The target is the molybdopterin synthase sulfur carrier subunit from Cellulomonas.

Target sequence: MALVRYTAAAAEAAGIAAEQVPASTVGELRAQVLTRHGGELAQLIGRCSFVVDGVASDDGAALGPSDVVDVVPDL

Starting antibody Fv, numbered sequentially along each chain: VH: QVQLVESGAEVKKPGSSVKVSCKASGGSLNDYVFSWVRQAPGQGPEWMGGILPLIDFAKYAPKFQGRVTITADDFAGTVYMELSSLRSEDTAMYYCAKASLKPPGNAPDVWGKGTTVTVSS VL: QSVLTQPPSVSAAPGQKVTISCSGSSSNIEDGFVSWYQQLPGTAPKLLIYDNKQRPSGIPDRFSGSKSGTSATLGITGLQTGDEADYYCGTNDYSKALALVFGGGTKLTVL

Here is the predicted structure of the unmutated complex.
């Protein structure tokens, strides 16, 4: 489980500010977020950074149970 | 409405590979989750894996991990499934199926008609 | 590896009601989103129910879905001979992205 925090337009699209999500990589987390919240977030996801403990990370980055991931819309 | 058409039936020898295509008509692949599901004669459906083309993310059932690869080509409007190291128990009907990203849970709402893969000596 | 358990068969007369059960676990049925599929002989599965109880456009309201705890139920009222088919429950695996799980199926006979 990773703690996911949504900011700005991502929080509005997700309808929640934070949640626990099962995922072992950033790529899996991105897929979980999309399939849990659906179409409104899909319009934003390509412009969101997934920031793992303060570091913007690509889809291959591993996630541990104590990691915090911020979903941050880029302009 | 999106329609899905799998490539034609295949007869393969044990130890070889098969690559099945699934042509999606009517829009971008990036709006959907695609799944590959097989069904052996007299059995229920068995999920092999899926892909979310929007983010180029694929996931595979543990049973097929290492033998299956699922890819998507948005320009061709086509999703592919390749299964390697074929054995007789891989003989089945293979379906591609898609789900919209709007409702949660990625339940497939459109299925192709399926294609048979037969593995025999 | 049938994670979702269904009775192998059910039967009822035309006009009657039948229910088909699907038993699973907290990680699939309870926490997941249940779907139901009809498979007529020689055809691909067709979605009847998604998101536990929602019907796609074109599915008549005599098909209904519900869930309670780790069990889900498909209800079919006003049975017709054309309802004779195999029925499968399905759900996502909440712990893994994209993953789907299916039941072993129930053959409905309309006599």

All structures and outcomes here are computed predictions about the binding interface, not measurements.

## Candidate 1

Is it true that heavy-chain F57→H with light-chain L98→F would leave binding unaffected? No, it is predicted to drop sharply against the parent sequence, the best design so far. F57 lies against target G27, E28 and A31, while L98 only grazes T35. The candidate has no reliable pose, so neither the polar histidine nor the bulkier phenylalanine can be singled out.

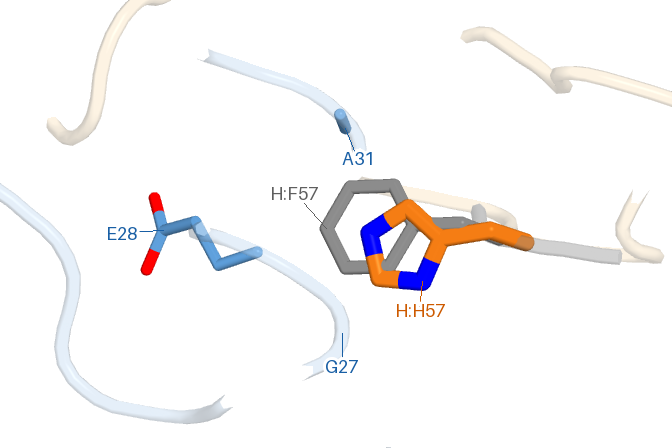
Heavy-chain F57→H overlaid on the parent's pose, with the old side chain gray, the new one orange and target G27, E28 and A31 blue. In every panel, a dashed line is a polar contact in that particular model; only those that persist from model to model count as bonds in the text.

## Candidate 2

Would light-chain S95→A with A97→D be expected to raise or lower binding? Lower it, by a wide margin. In the parent sequence, S95 skims the target, while A97 nestles against target E28 and Q32 and makes a backbone hydrogen bond with E28. An aspartate there might repel E28, but no dependable pose emerges to show it.

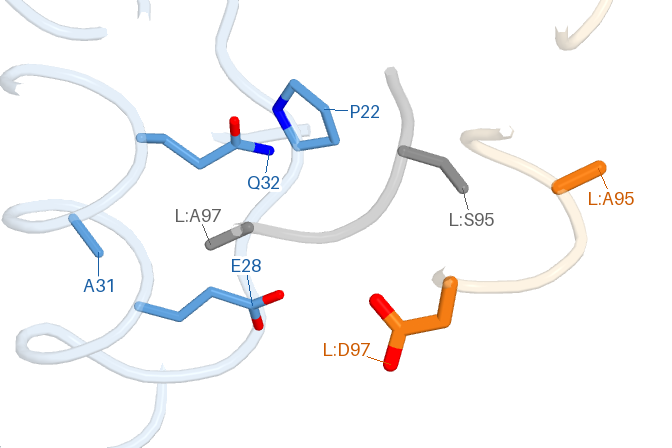
Light-chain A97→D and S95→A overlaid on the parent's pose, near target P22, E28, A31 and Q32.

## Candidate 3

In predicted binding, is heavy-chain G105→S an improvement or a regression? Neither; it performs on par. Neither glycine nor serine keeps steady contact with the target from this spot in CDR-H3, which may explain the tolerance. Heavy-chain P103 gains contact with target H37 to no evident benefit, and the parent sequence stays.

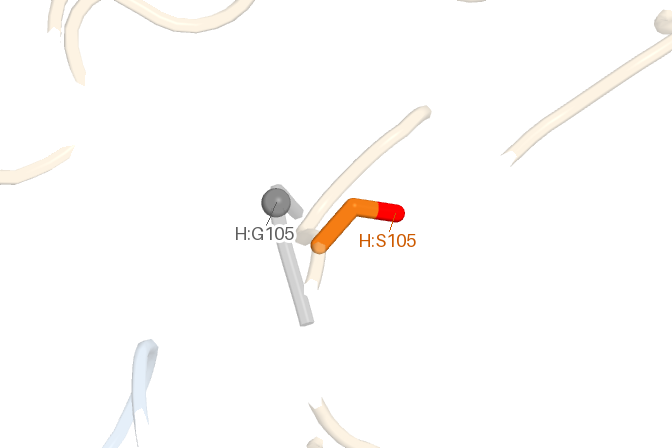
Heavy-chain G105→S, with no target residue close enough to draw.

## Candidate 4

Is binding preserved with heavy-chain L101→Q and light-chain A97→H? No, it is predicted to be greatly reduced. L101 lightly brushes target L34, T35, G38, G39 and A42, and A97 sits close against E28 and Q32. One replacement puts an amide beside a largely nonpolar patch, and the other puts a ring where a methyl group fits. With the pose uncertain, either could be responsible.

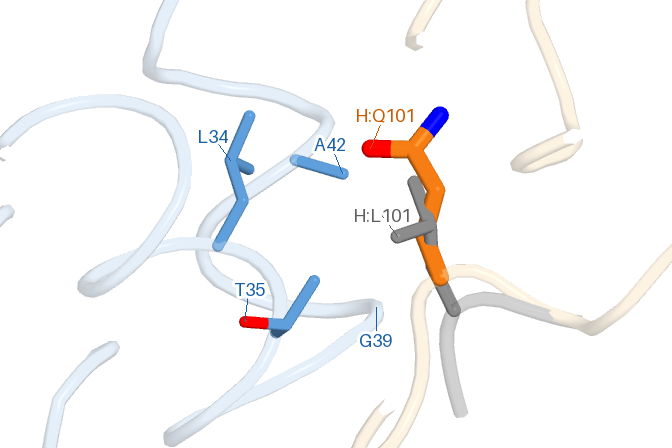
Heavy-chain L101→Q overlaid on the parent's pose, near target L34, T35, G39 and A42.

## Candidate 5

Is heavy-chain L101→P worth making? Probably not; predicted binding falls steeply. Leucine's light contacts around target L34 and A42 give way to a complex that cannot be modelled with confidence. Proline shortens the side chain and constrains the backbone, and either change could unsettle CDR-H3.

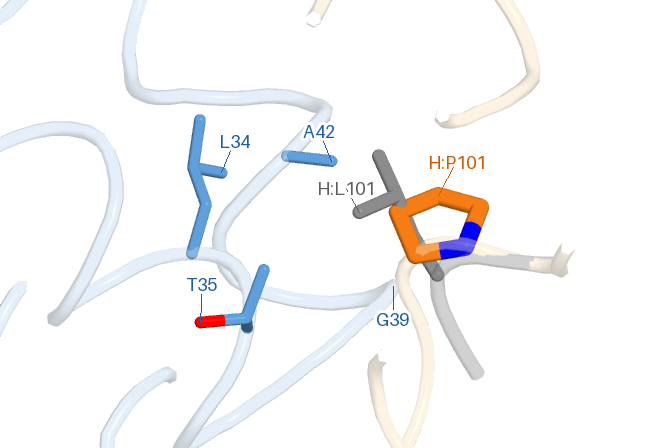
Heavy-chain L101→P overlaid on the parent's pose, beside target L34, T35, G39 and A42.

## Candidate 6

Would heavy-chain L101→T leave binding as it is? No, a large drop is predicted, again without a trustworthy pose. Threonine lacks proline's ring, so backbone constraint alone seems an incomplete explanation. Leucine's size and nonpolar shape probably matter more than its faint target contacts suggest.

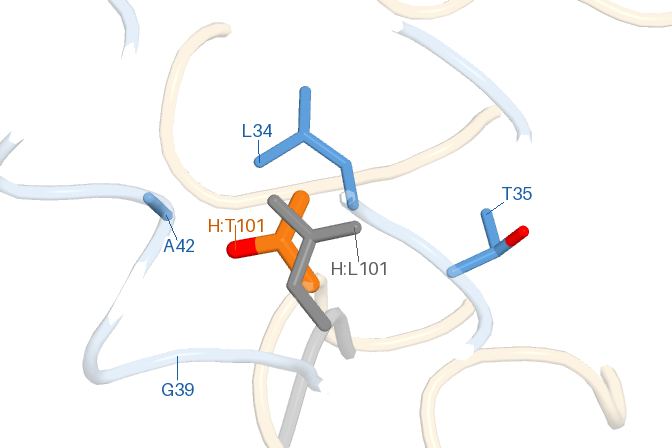
Heavy-chain L101→T overlaid on the parent's pose, near target L34, T35, G39 and A42.

## Candidate 7

Relative to the parent sequence, would light-chain Y94→F with K96→M raise or lower binding? Raise it, the prediction says. F94 gives up tyrosine's hydrogen bond to target R36 but still leans on that arginine and keeps the backbone hydrogen bond with Q32. M96, like the lysine, only skims target E28 and Q32. Less polarity may suit this edge of CDR-L3, though the contacts do not explain the gain. This candidate becomes the parent sequence.

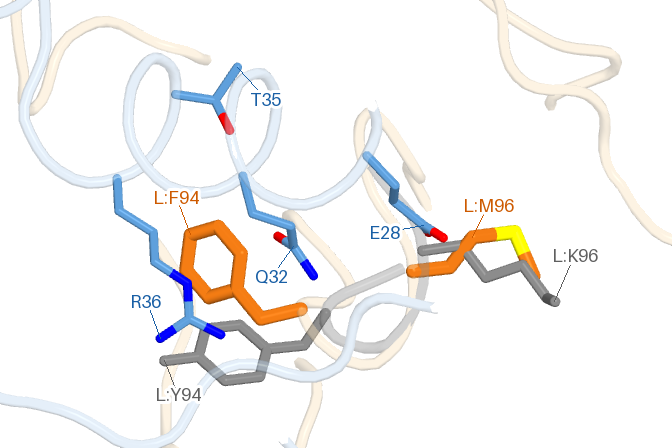
Light-chain Y94→F and K96→M, with target E28, Q32, T35 and R36.

## Candidate 8

Is heavy-chain L52→I with light-chain A97→L a predicted improvement or a regression? A large regression. L52 rests on target A31 and L34, and A97 on E28 and Q32, all along one helix. Isoleucine branches nearer the backbone than leucine does, and leucine needs more room than alanine. Either could spoil a close fit, but the pose is too uncertain to tell.

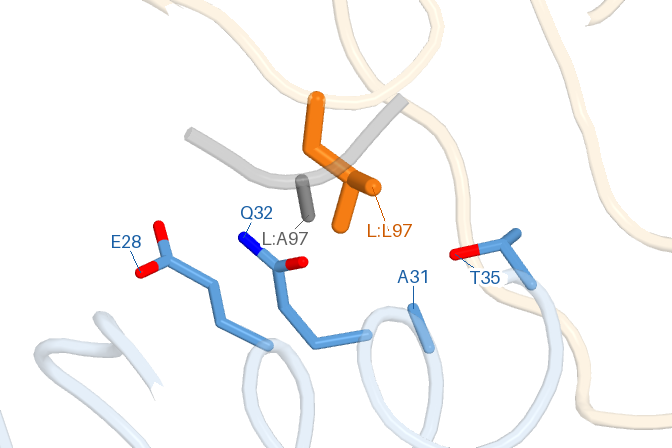
Light-chain A97→L, with target E28, A31, Q32 and T35.

## Candidate 9

Does binding survive heavy-chain F57→P? It is predicted to be much weaker, and no convincing pose remains. Phenylalanine in CDR-H2 covers target G27, E28 and A31, where the small glycine and alanine leave room for a flat ring. Proline cannot span that surface, and histidine also fared poorly in a pair, so a broad nonpolar ring seems to suit it.

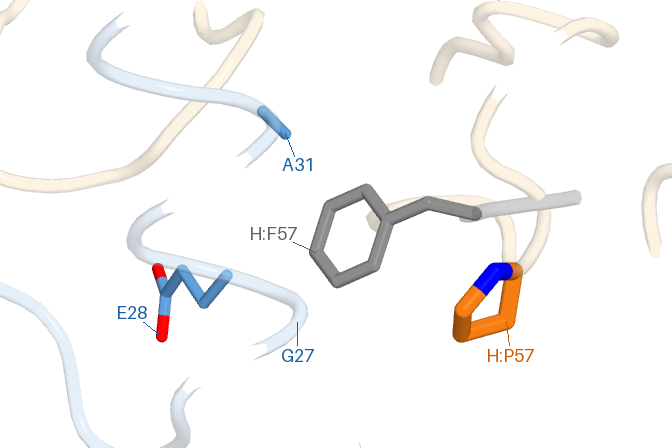
Heavy-chain F57→P overlaid on the parent's pose, near target G27, E28 and A31.

## Candidate 10

What about heavy-chain L54→W: is it worth it? Not for binding; no change is expected. In this parent, leucine just reaches target L34, A42 and I45. Tryptophan settles against L34, as does heavy-chain L101, but heavy-chain L52 and I55 lose hold of L34, and I55 also leaves A31. The large ring appears merely to redistribute contact, and it is not kept.

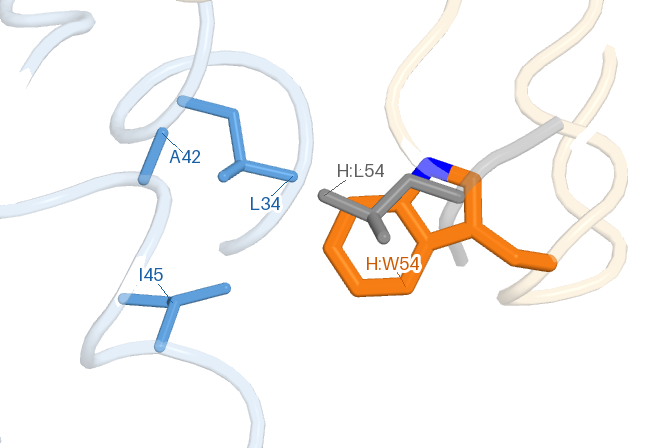
Heavy-chain L54→W, with target L34, A42 and I45.

## Candidate 11

Is it true that heavy-chain K102→E with light-chain F94→S would leave binding unaffected? Yes, essentially, according to the prediction. K102 brushes target G38 and G39, whereas glutamate finds no lasting contact. S94 loses the ring's contact with target R36 but retains the backbone hydrogen bond with Q32, and heavy-chain I55 slips off L34. That backbone bond may matter more than the ring, although the replacements could offset each other. The parent sequence stands.

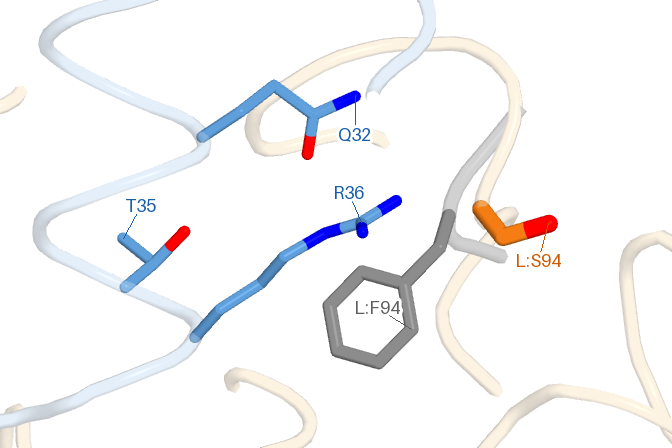
Light-chain F94→S, with target Q32, T35 and R36.

## Candidate 12

Should heavy-chain P104→K with light-chain N52→D raise or lower predicted binding? Raise it. Proline has no steady target contact, while the long lysine reaches target H37. Heavy-chain L101 gains contact with L34 as I55 loses it. Light-chain position 52, in CDR-L2, has no steady contact before or after. Lysine is the more visible explanation, but it is not tested alone, and the pair is carried forward in a new parent sequence.

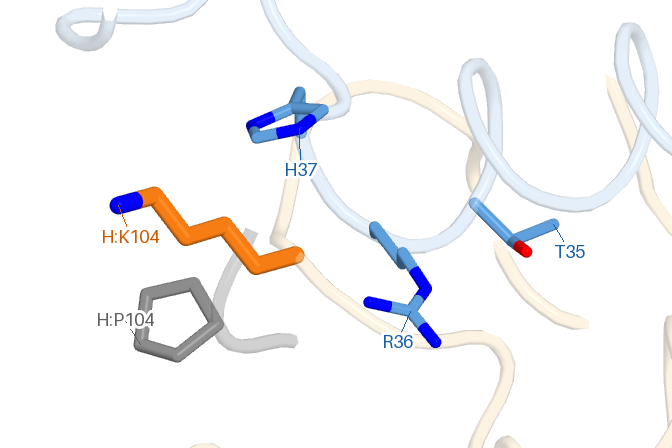
Heavy-chain P104→K, with target T35, R36 and H37.

## Candidate 13

Does heavy-chain G105→D with light-chain L98→N improve on the parent sequence or fall behind it? It is predicted to fall far behind. In this parent, G105 forms a backbone-to-backbone hydrogen bond with target T35, and L98 grazes A31 and T35. Charged or polar groups may be costly so close to the helix, but the candidate offers no reliable pose to inspect.

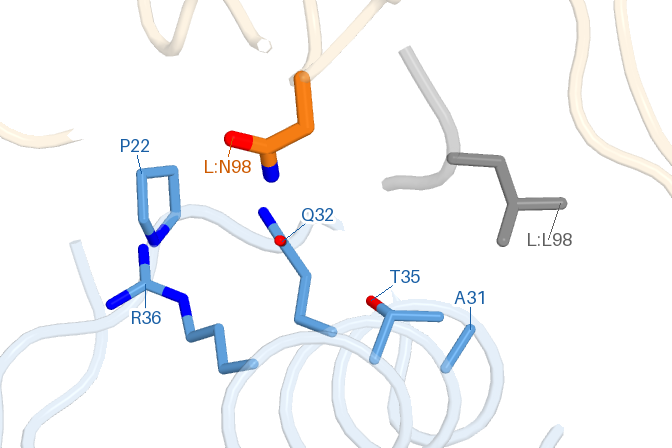
Light-chain L98→N overlaid on the parent's pose, near target P22, A31, Q32, T35 and R36.

## Candidate 14

Is binding preserved with heavy-chain G105→A and light-chain M96→K? No, it is predicted to be reduced. Alanine touches target T35 but lacks glycine's backbone bond to it. Heavy-chain K104 and N106 leave H37 and T35, the backbone bond with G39 passes from heavy-chain K102 to P103, and I55 regains L34. Light-chain position 96 still skims E28 and Q32.

Serine was tolerated at heavy-chain 105 before that position engaged the target, so glycine may matter only in the present loop arrangement. The restored lysine could also contribute.

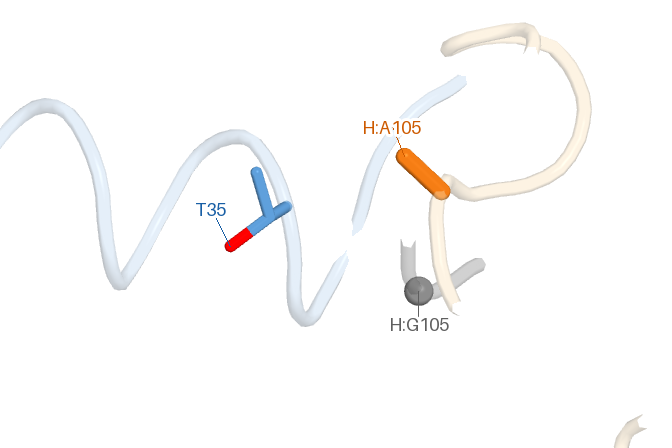
Heavy-chain G105→A, with target T35.

## Candidate 15

Would heavy-chain K59→M with light-chain A97→L be worthwhile? Probably not; a large fall in binding is predicted. Methionine cannot form lysine's salt bridge with target E28, and L97 contacts A31 and Q32 without alanine's backbone bond to E28. Heavy-chain L54 and I55 gain nonpolar contacts, but K102, K104 and G105 lose their hold on target G39, H37 and T35. Releasing E28 from both sides plausibly disturbs the wider interface, though the blame cannot be divided.

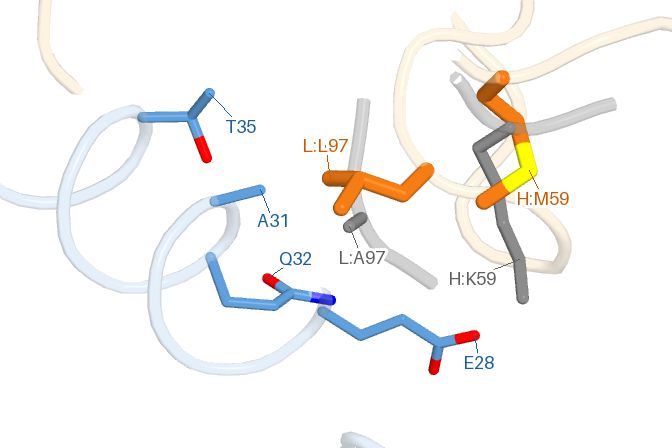
Light-chain A97→L and heavy-chain K59→M, with target E28, A31, Q32 and T35.

## Candidate 16

Would binding be unaffected by heavy-chain I55→D? No, it is predicted to drop heavily. Isoleucine lies against target R30 and A31. Aspartate forms a salt bridge with R30 but also comes near the negative charge of target D59. The pose shifts, and light-chain A97 loses its backbone bond with E28. Repulsion and lost nonpolar contact probably outweigh the new charge pair.

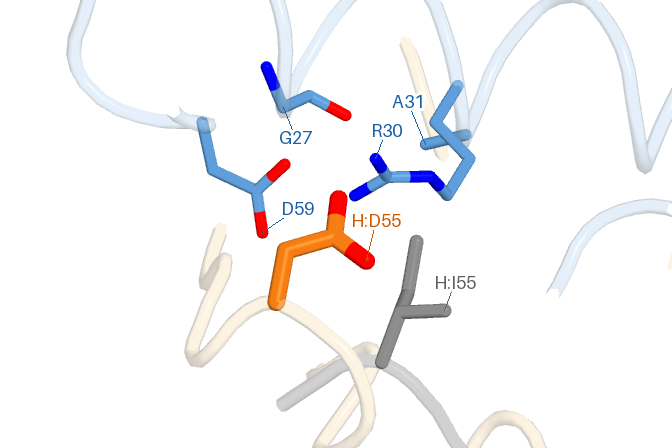
Heavy-chain I55→D, with target G27, R30, A31 and D59.

## Candidate 17

Is heavy-chain P103→Y expected to raise or lower binding? Raise it, most likely. Proline grazes target G38, and tyrosine grazes G38 and G39. Heavy-chain I55 recovers contact with L34 while L101 loses it. These small changes do not clearly explain the gain, though removing proline may let CDR-H3 settle more comfortably. This candidate becomes the parent sequence.

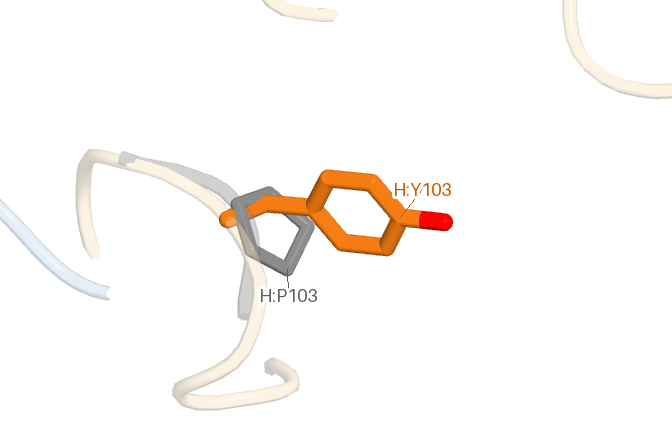
Heavy-chain P103→Y, with no target residue near enough to draw.

## Candidate 18

In modelled binding, is heavy-chain L101→F with light-chain S95→I an improvement or a regression? A large regression. F101 keeps leucine's backbone bond with target G39 and adds contact with G38 and A42. Where serine only brushed target P22 and Q32, I95 presses on P22 and makes a backbone bond with Q32, and light-chain F94 also reaches P22. Yet heavy-chain I55, K102 and K104 lose their links to L34, G39 and H37. The added bulk may win local contacts at the expense of the overall fit.

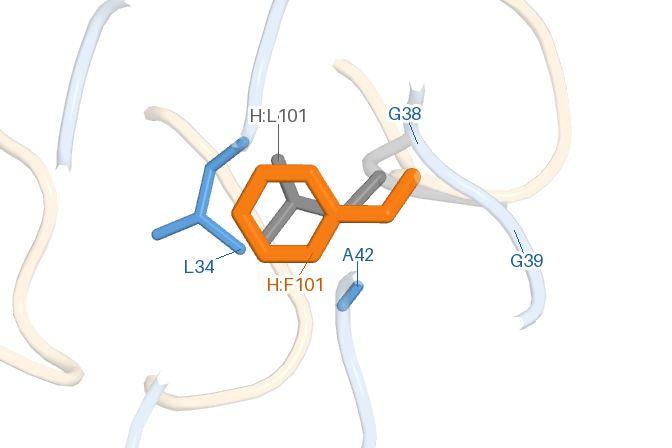
Heavy-chain L101→F, with target L34, G38, G39 and A42.

## What the predictions favor

The best design is candidate 17, carrying heavy-chain P103→Y and P104→K with light-chain N52→D, Y94→F and K96→M. It has a confidently modelled interface and is predicted to bind far better than the starting design.

Final sequence: VH: QVQLVESGAEVKKPGSSVKVSCKASGGSLNDYVFSWVRQAPGQGPEWMGGILPLIDFAKYAPKFQGRVTITADDFAGTVYMELSSLRSEDTAMYYCAKASLKYKGNAPDVWGKGTTVTVSS VL: QSVLTQPPSVSAAPGQKVTISCSGSSSNIEDGFVSWYQQLPGTAPKLLIYDDKQRPSGIPDRFSGSKSGTSATLGITGLQTGDEADYYCGTNDFSMALALVFGGGTKLTVL

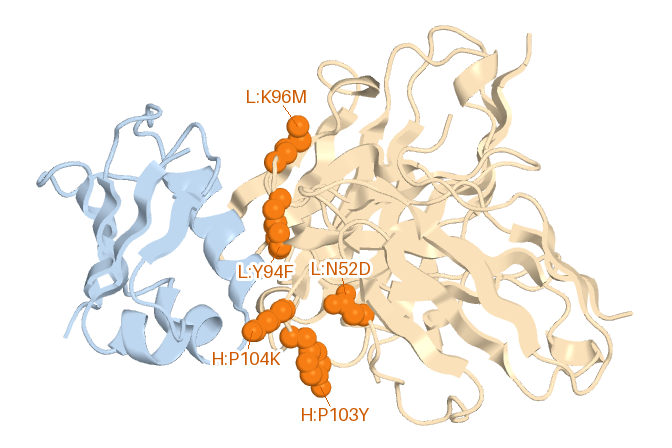
The whole final complex, with the target pale blue, the binder pale orange and side chains that differ from the start as orange spheres.

The predictions favor nonpolar cover for the target helix around G27, A31 and L34, supplied by heavy-chain L52, I55 and the ring of F57. Target E28 is held by a positive heavy-chain K59 and a small light-chain A97, although neither is changed alone. Light-chain 94 keeps a backbone bond with target Q32 across different side chains, with phenylalanine also resting on R36.

At the end of the helix, the favored CDR-H3 bonds backbone to backbone, from heavy-chain L101 and K102 to target G39 and from G105 to T35, while K104 lies against H37 and N106 against T35. Leucine at 101 outperforms every alternative tried, glycine suits 105 in this arrangement, and tyrosine is preferred to proline at 103.

The predictions argue against a negative charge at heavy-chain 55, proline at heavy-chain 57 or 101, and, less certainly, larger side chains at light-chain 97. They also discourage adding a contact or salt bridge that costs the binder its existing hold on the helix and the loop beyond it.